Interviewer: The target is a bacterial abasic site processing protein, with this sequence: MCGAVSIQYDPALREELIKFLSEDEIKKFERNGEIVFAYWDKRPLLPIRQGNTIRILDWGNRDDKVPLPKTGWARLESLLAKKWERLKPKVVLIPAQRGCEKKVWFDLDKDIKAVLIQKDGMERVYMITEAATPEFKALTGHDRMPRLTDQYQKEQVKK

The starting minibinder is: HMSRGERERERERERERAKRLYPRFKAEYERLQVELARLEAASAKADGSTPAEQAAFLRILDIEERLVYLEELRAQAQ

Predicted structure:
């Protein structure tokens, strides 16, 4: 499972970031030029594409008292078996430049597919996973990988 | 690394590109919205057990992915 992603820091994101992060956290990311989102953060978050900008939403659920799947990931096989049907999942895209699995960081040139769940005023994003390719398993040692778009990030809306 | 002026020029180039391109893709955007609505209605009546039903669900996911990018292009063209 992919437990962290990163995006390039862009000053245009500051208005969205201040809703969730302290000034010190934002300054750290600004200095690094890269914003890291980890499922094991105190408040796990994910960036998604929305129009021509990025929106930041809660990453999954870790709280037994919240009536949503207690995970950060949606298996493609579970979505196909309609196990998420009643939650009415909608596809959203995570524009990550890097992902991390078992402390192995890897570059991404395609978006990660995820599902947005909207229920009872909550909005939660779950990364879609699928069976790892042999190449990804060799790189990370994990049987699962994030499901990626077919289209490259630099070639959006080409066909 | 990029100055304020460089960011503004880049955004203007993106907007001008989007204004030229979005009309080419507007019909696709509208067709996909109609197809999505039909597939979602059909999917609500299905239990997901057949290959055809699973292929229809995968098509829904592909359409939603494409719509994310077309919505971006539409927003950039404004």
């Amino acid at each position: 499972m992919c437990g962290a992603v990163s995006i390039q820091y862009d000053p245009a994101l500051r208005e969205e970031l201040i809703k969730f992060l302290s000034e010190d956290e934002i300054k750290k990311f600004e200095r690094n030029g890269e914003i890291v989102f980890a499922y094991w953060d105190k408040r796990p978050l994910l960036p998604i594409r929305q129009g021509n900008t990025i929106r930041i939403l809660d990453w999954g659920n870790r709280d037994d008292k919240v009536p949503l799947p207690k995970t950060g990931w949606a298996r493609l096989e579970s979505l196909l078996a309609k196990k998420w049907e009643r939650l009415k999942p909608k596809v959203v895209l995570i524009p990550a430049q890097r992902g991390c699995e078992k402390k192995v960081w890897f570059d991404l040139d395609k978006d990660i597919k995820a599902v947005l769940i909207q229920k009872d005023g909550m909005e939660r994003v779950y990364m879609i996973t699928e069976a790892a390719t042999p190449e990804f398993k060799a790189l990370t040692g994990h049987d699962r990988m994030p499901r990626l778009t077919d289209q490259y990030q630099k070639e959006q809306v080409k066909k | 690394h990029m100055s304020r002026g460089e960011r503004e020029r880049e955004r203007e180039r993106e907007r001008e590109r989007a204004k030229r391109l979005y009309p080419r893709f507007k019909a696709e955007y509208e067709r996909l919205q109609v197809e999505l609505a039909r597939l979602e209605a059909a999917s609500a009546k299905a239990d997901g057990s057949t290959p055809a039903e699973q292929a229809a669900f995968l098509r829904i996911l592909d359409i939603e992915e494409r719509l994310v990018y077309l919505e971006e292009l539409r927003a950039q063209a404004q």

Designer: All structures here are computed, and every effect on binding is judged from those models rather than measured.

Interviewer: The first variant combines R7F in the binder's first helix with E65N and V68F in its second. What happens?

Designer: A large loss is predicted. Originally, E65 forms a salt bridge with target K113 and lies against L93 and T149, while V68 rests on target R49 and L93. R7 only grazes the target. Asparagine gives up the charge and phenylalanine may crowd its site, but the variant has no reliable pose, so neither can be singled out.

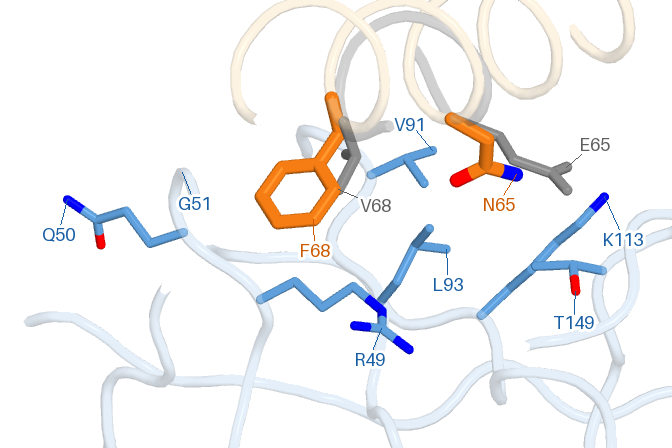
E65N and V68F overlaid on the earlier pose near target R49, L93 and K113, with old side chains gray, new ones orange and target residues blue. Each close-up shows one of several predicted models, with close polar atoms joined by dashes; the discussion ignores those that don't recur across predictions.

Interviewer: What about R7Q, L70K and E72D?

Designer: Together they are predicted to diminish binding sharply, again without a dependable pose. In the parent, still the starting design, second-helix E72 pairs with target R49 and sits against G51 and N52. The shorter aspartate might not reach as well, though the changes at the lightly touching R7 and L70 could also matter.

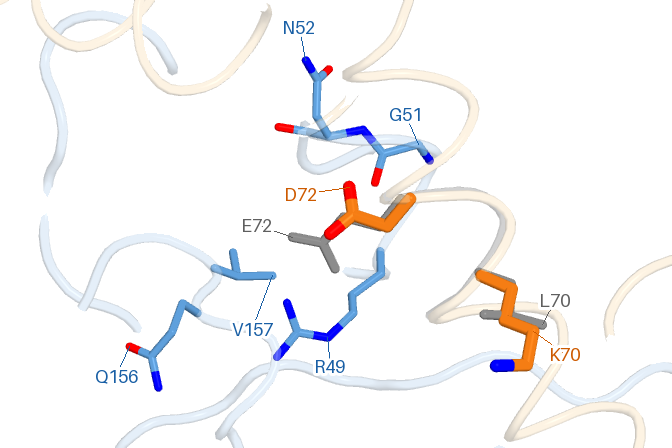
E72D and L70K with target R49, G51, N52 and V157.

Interviewer: And E64K alone, in the second helix?

Designer: That brings a large predicted loss. E64 makes a salt bridge with target K90 and a hydrogen bond to the backbone of V91. Lysine puts a positive charge beside another and cannot accept that hydrogen bond, which plausibly explains why no convincing complex emerges.

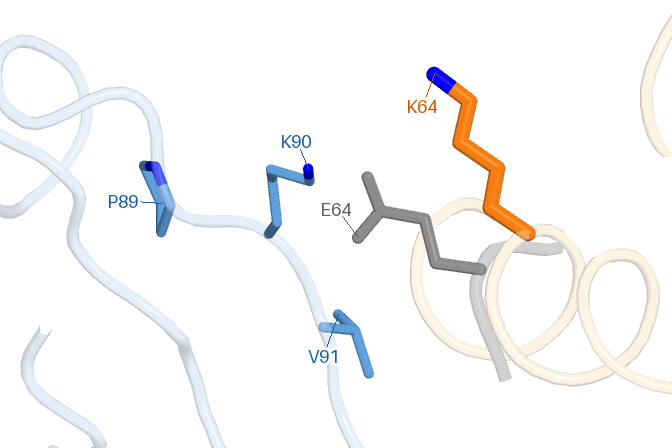
E64K beside target P89, K90 and V91.

Interviewer: How does E64W fare, with D47E and G48T in the loop between the helices?

Designer: Predicted binding drops steeply, and the binder's placement is uncertain. D47 and G48 only brush the target around K82. Tryptophan, like lysine, removes the carboxylate at 64, which suggests a shared cause, although replacing a flexible loop glycine may contribute.

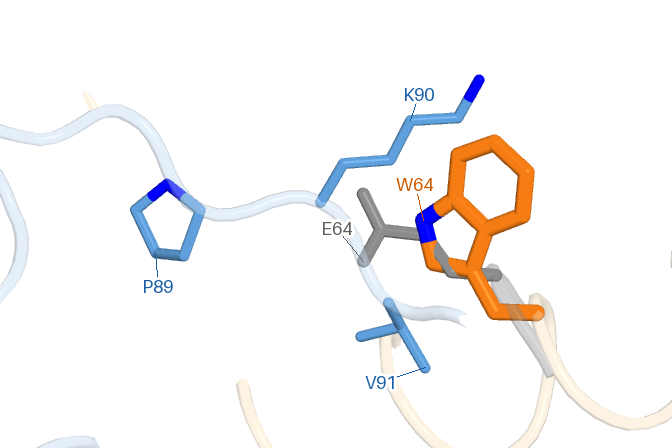
E64W beside target P89, K90 and V91.

Interviewer: What does F57Y do in the second helix?

Designer: It is predicted to boost binding greatly, and this variant becomes the parent. Tyrosine keeps phenylalanine's packing against target L79 and L80. Binder Q54 now also meets L80, while binder R66 leaves target V157. The added hydroxyl may suit the solvent-facing edge of this hydrophobic patch, but it shows no new hydrogen bond, and the contacts don't fully explain so large a gain.

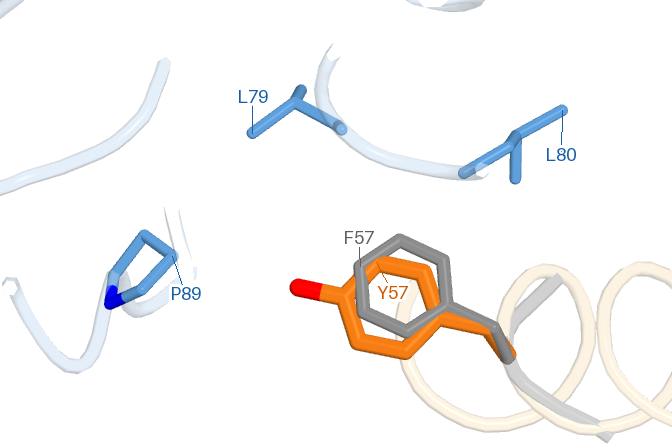
F57Y with target L79, L80 and P89.

Interviewer: What comes of E65F?

Designer: Predicted binding stays about level, so the parent remains. The ring gives up the salt bridge to target K113 and instead packs against V91, L93, K113 and I128, a largely hydrophobic strand surface. The binder shifts, bringing its Y57 to target K82, D62 to R147 and R66 to Q151, while its S43 and A46 lose their hydrogen bonds to K82. Those trades seem to cancel.

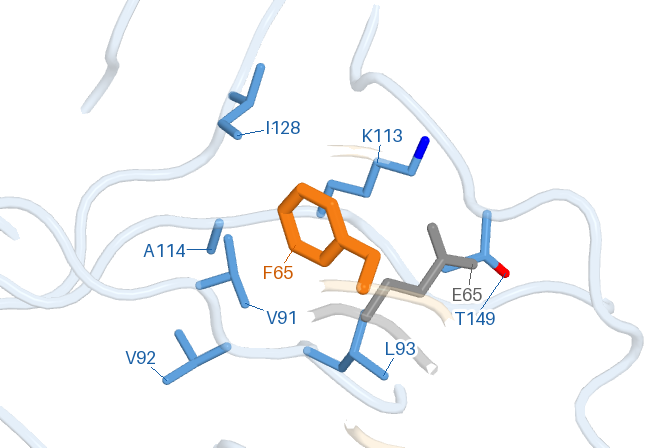
E65F among target V91, L93, K113 and I128.

Interviewer: What about A37E in the first helix, with Y69E and E72N?

Designer: The prediction is a heavy loss. Second-helix Y69 had packed against target L93 and Q156 and hydrogen-bonded to D111. Glutamate hardly makes contact and may be repelled by that aspartate. N72 exchanges the salt bridge with target R49 for packing and a hydrogen bond to the G51 backbone, while position 37 stays off the interface. The pose moves, and binder E64, E65 and V68 all lose some packing.

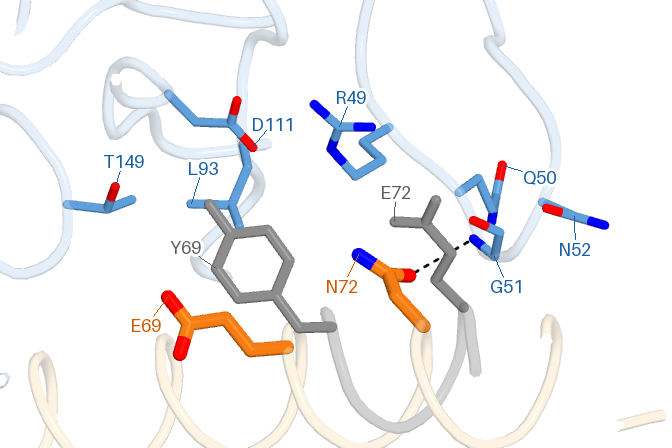
Y69E and E72N near target R49, G51, L93 and D111.

Interviewer: Suppose E65F and E72N come with A77L, at the end of the second helix?

Designer: No appreciable change is predicted, and the parent stays. F65 covers the same hydrophobic surface, also reaching target A114, with a similar shift in pose. N72 again bonds to the backbone of target G51, and L77 finds no lasting contact. Asparagine is tolerated here, which makes Y69E the likelier cause of the previous loss, without isolating it.

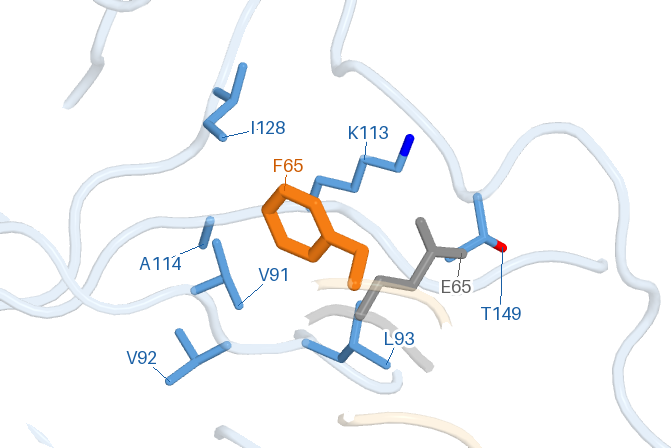
E65F with target V91, L93, K113, A114 and I128.

Interviewer: And L70F by itself?

Designer: It leaves predicted binding much the same and isn't kept. The leucine only skims target V157, and the ring has no steady partner, so extra hydrophobic bulk apparently has little to cover. Binder D62 also loses its salt bridge to target K113, at no evident net cost.

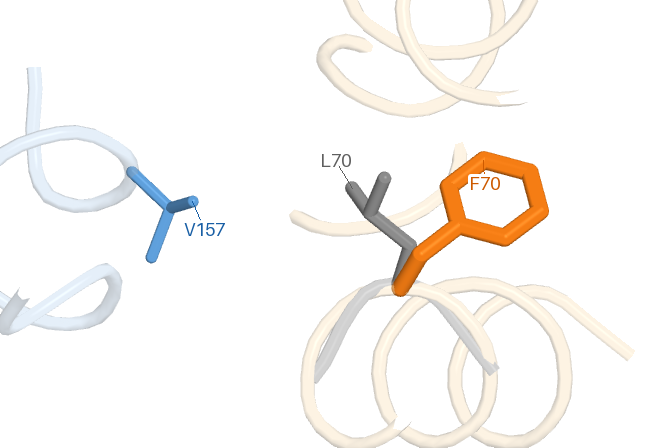
L70F and target V157.

Interviewer: What follows from L61A, also in the second helix?

Designer: A large predicted loss follows. Leucine rests on target V91, which alanine scarcely reaches. The hydrogen bond from binder S43 to target K82 disappears too, as does the pairing of binder D62 with target K113. I infer that the leucine fills hydrophobic space and helps seat the helix.

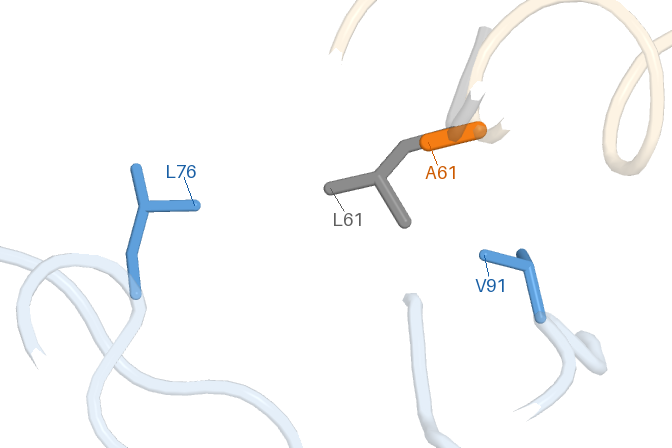
L61A with target L76 and V91.

Interviewer: How about R31A in the first helix, together with E65F and E72N?

Designer: This combination is predicted to boost binding, and all three changes enter the new parent. F65 packs against target V91, L93, K113 and I128, and N72 bonds to the G51 backbone. The pose shifts and the hydrogen bonds from binder S43 and A46 to target K82 go. The first helix now engages the target's tail: binder E10 pairs with K154, R20 pairs with E155, and R17 lies against E155.

Interviewer: Does R31A deserve the credit?

Designer: Possibly, since the other two changes gave no predicted gain alongside A77L. But neither arginine nor alanine at binder position 31 holds a target contact, so any effect is probably indirect, and R31A never appears alone.

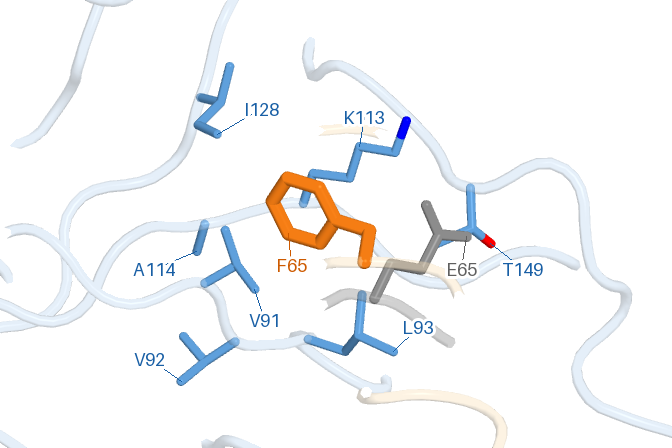
E65F against target V91, L93, K113 and I128.

Interviewer: What happens with A46G and D47G in the loop, plus D62R?

Designer: They are predicted to diminish binding severely. Second-helix D62 has salt bridges to target K113 and R147 in the parent. Arginine makes no stable contact and would probably be repelled by both. The glycines lose light contacts around target K82 and may loosen the loop. The pose also shifts, taking binder Y57 off K82, so the causes are entangled.

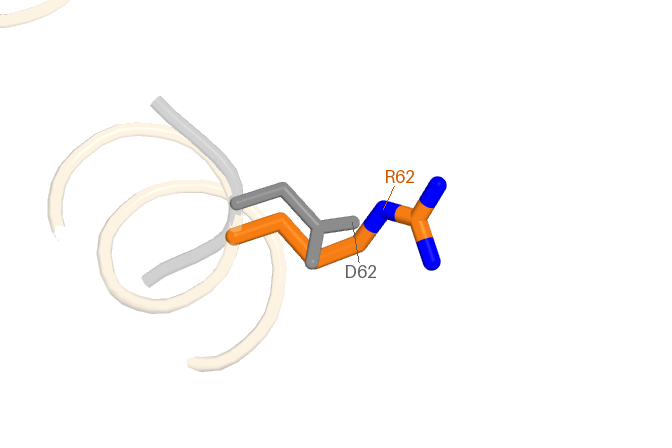
D62R, with the old binder laid onto the new pose and no target residue near enough to draw.

Interviewer: And M2H, E10Q and D47E?

Designer: The predicted effect is neutral, so the parent stands. Near the binder's N-terminus, H2 adds a hydrogen bond to target Q8, and in the loop, A46 regains its backbone bond to target K82. Q10 forfeits the salt bridge to target K154, while E47 stays as peripheral as D47. The gains may offset the lost charge pair.

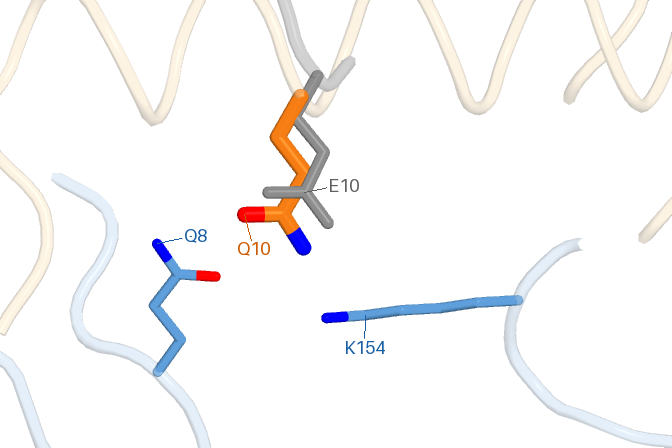
E10Q near target Q8 and K154.

Interviewer: What does D47T do alone?

Designer: Predicted binding hardly moves, and the change isn't carried forward. Both side chains just graze target A81 and K82, suggesting that this loop position doesn't need a negative charge.

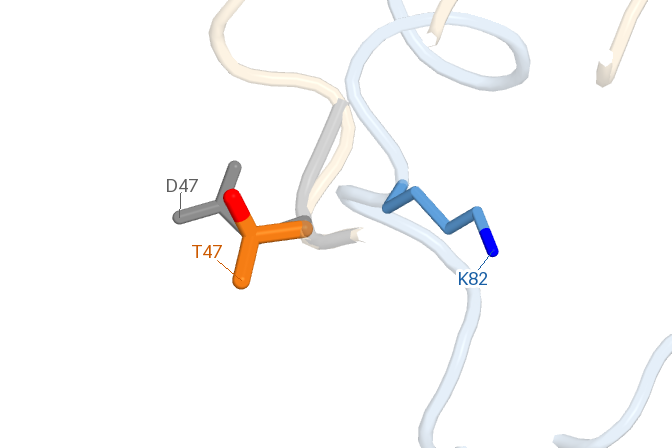
D47T beside target K82.

Interviewer: And R4Q, early in the first helix?

Designer: Neither a gain nor a loss is predicted, so R4 stays. Its faint contact with target P11 vanishes with glutamine, and presumably contributed little.

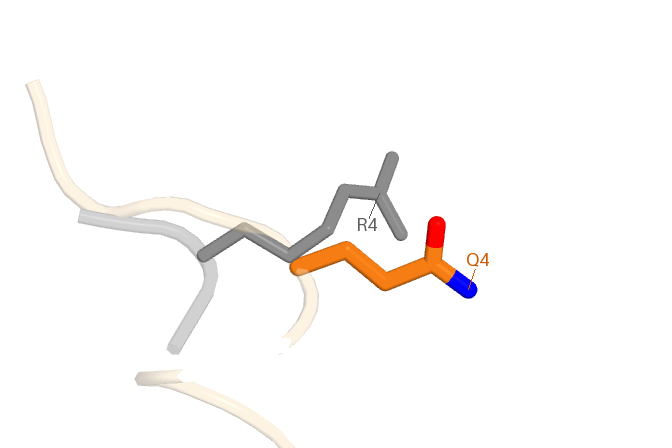
R4Q, with the old binder superposed on the new pose and no target residue close enough to show.

Interviewer: What about D62E, F65H and R66Y, all in the second helix?

Designer: The result is a large predicted loss, with no trustworthy pose. Histidine is more polar than the phenylalanine covering target V91, L93 and I128. Glutamate keeps the charge facing target K113 and R147 but alters its reach, and tyrosine replaces an arginine that only brushes target Q151. Any of them could contribute.

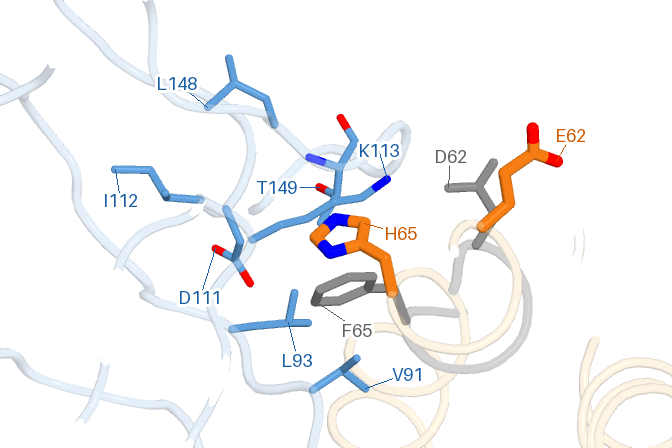
F65H and D62E overlaid on the earlier pose near target V91, L93 and K113.

Interviewer: Which design comes out best overall?

Designer: The one carrying R31A, F57Y, E65F and E72N. It has a confidently modelled interface and a large predicted gain over the start. Its sequence is: HMSRGERERERERERERAKRLYPRFKAEYEALQVELARLEAASAKADGSTPAEQAAYLRILDIEFRLVYLENLRAQAQ

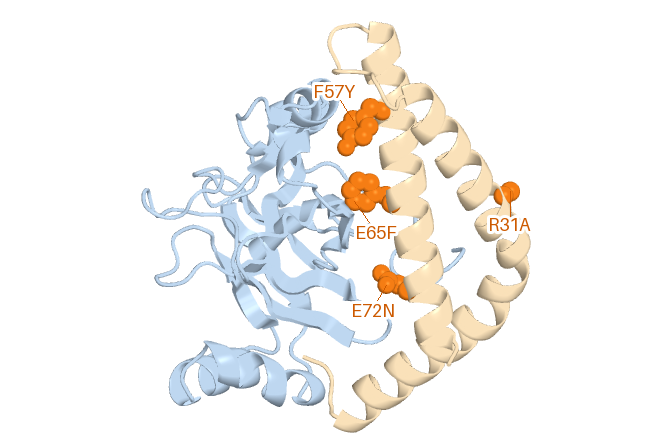
The whole final complex, with the target pale blue, the binder pale orange and side chains that differ from the start as orange spheres.

Interviewer: So what does this target want from a binder?

Designer: The predictions favor a second helix that covers two hydrophobic areas. Against target L79 and L80, they prefer tyrosine at binder position 57, with L58 alongside. Toward target V91 and L93, they favor leucine over alanine at 61, with V68 and Y69 retained. Phenylalanine fits at 65, though its predicted gain appears only in combination.

Around that core, they favor keeping binder D62 opposite target K113 and R147, and E64 by target V91, even though its salt bridge to K90 is absent from the final model. Asparagine at binder 72 suits the target's G51 backbone, and charged first-helix residues complement target K154 and E155. Binder positions 4 and 47 look tolerant, and a ring at 70 adds nothing.

The clearest things to avoid are lysine at binder 64 and shrinking L61 to alanine. On the weaker evidence of combined changes, the predictions also disfavor arginine at 62, tryptophan at 64, asparagine or histidine at 65, and glutamate at 69.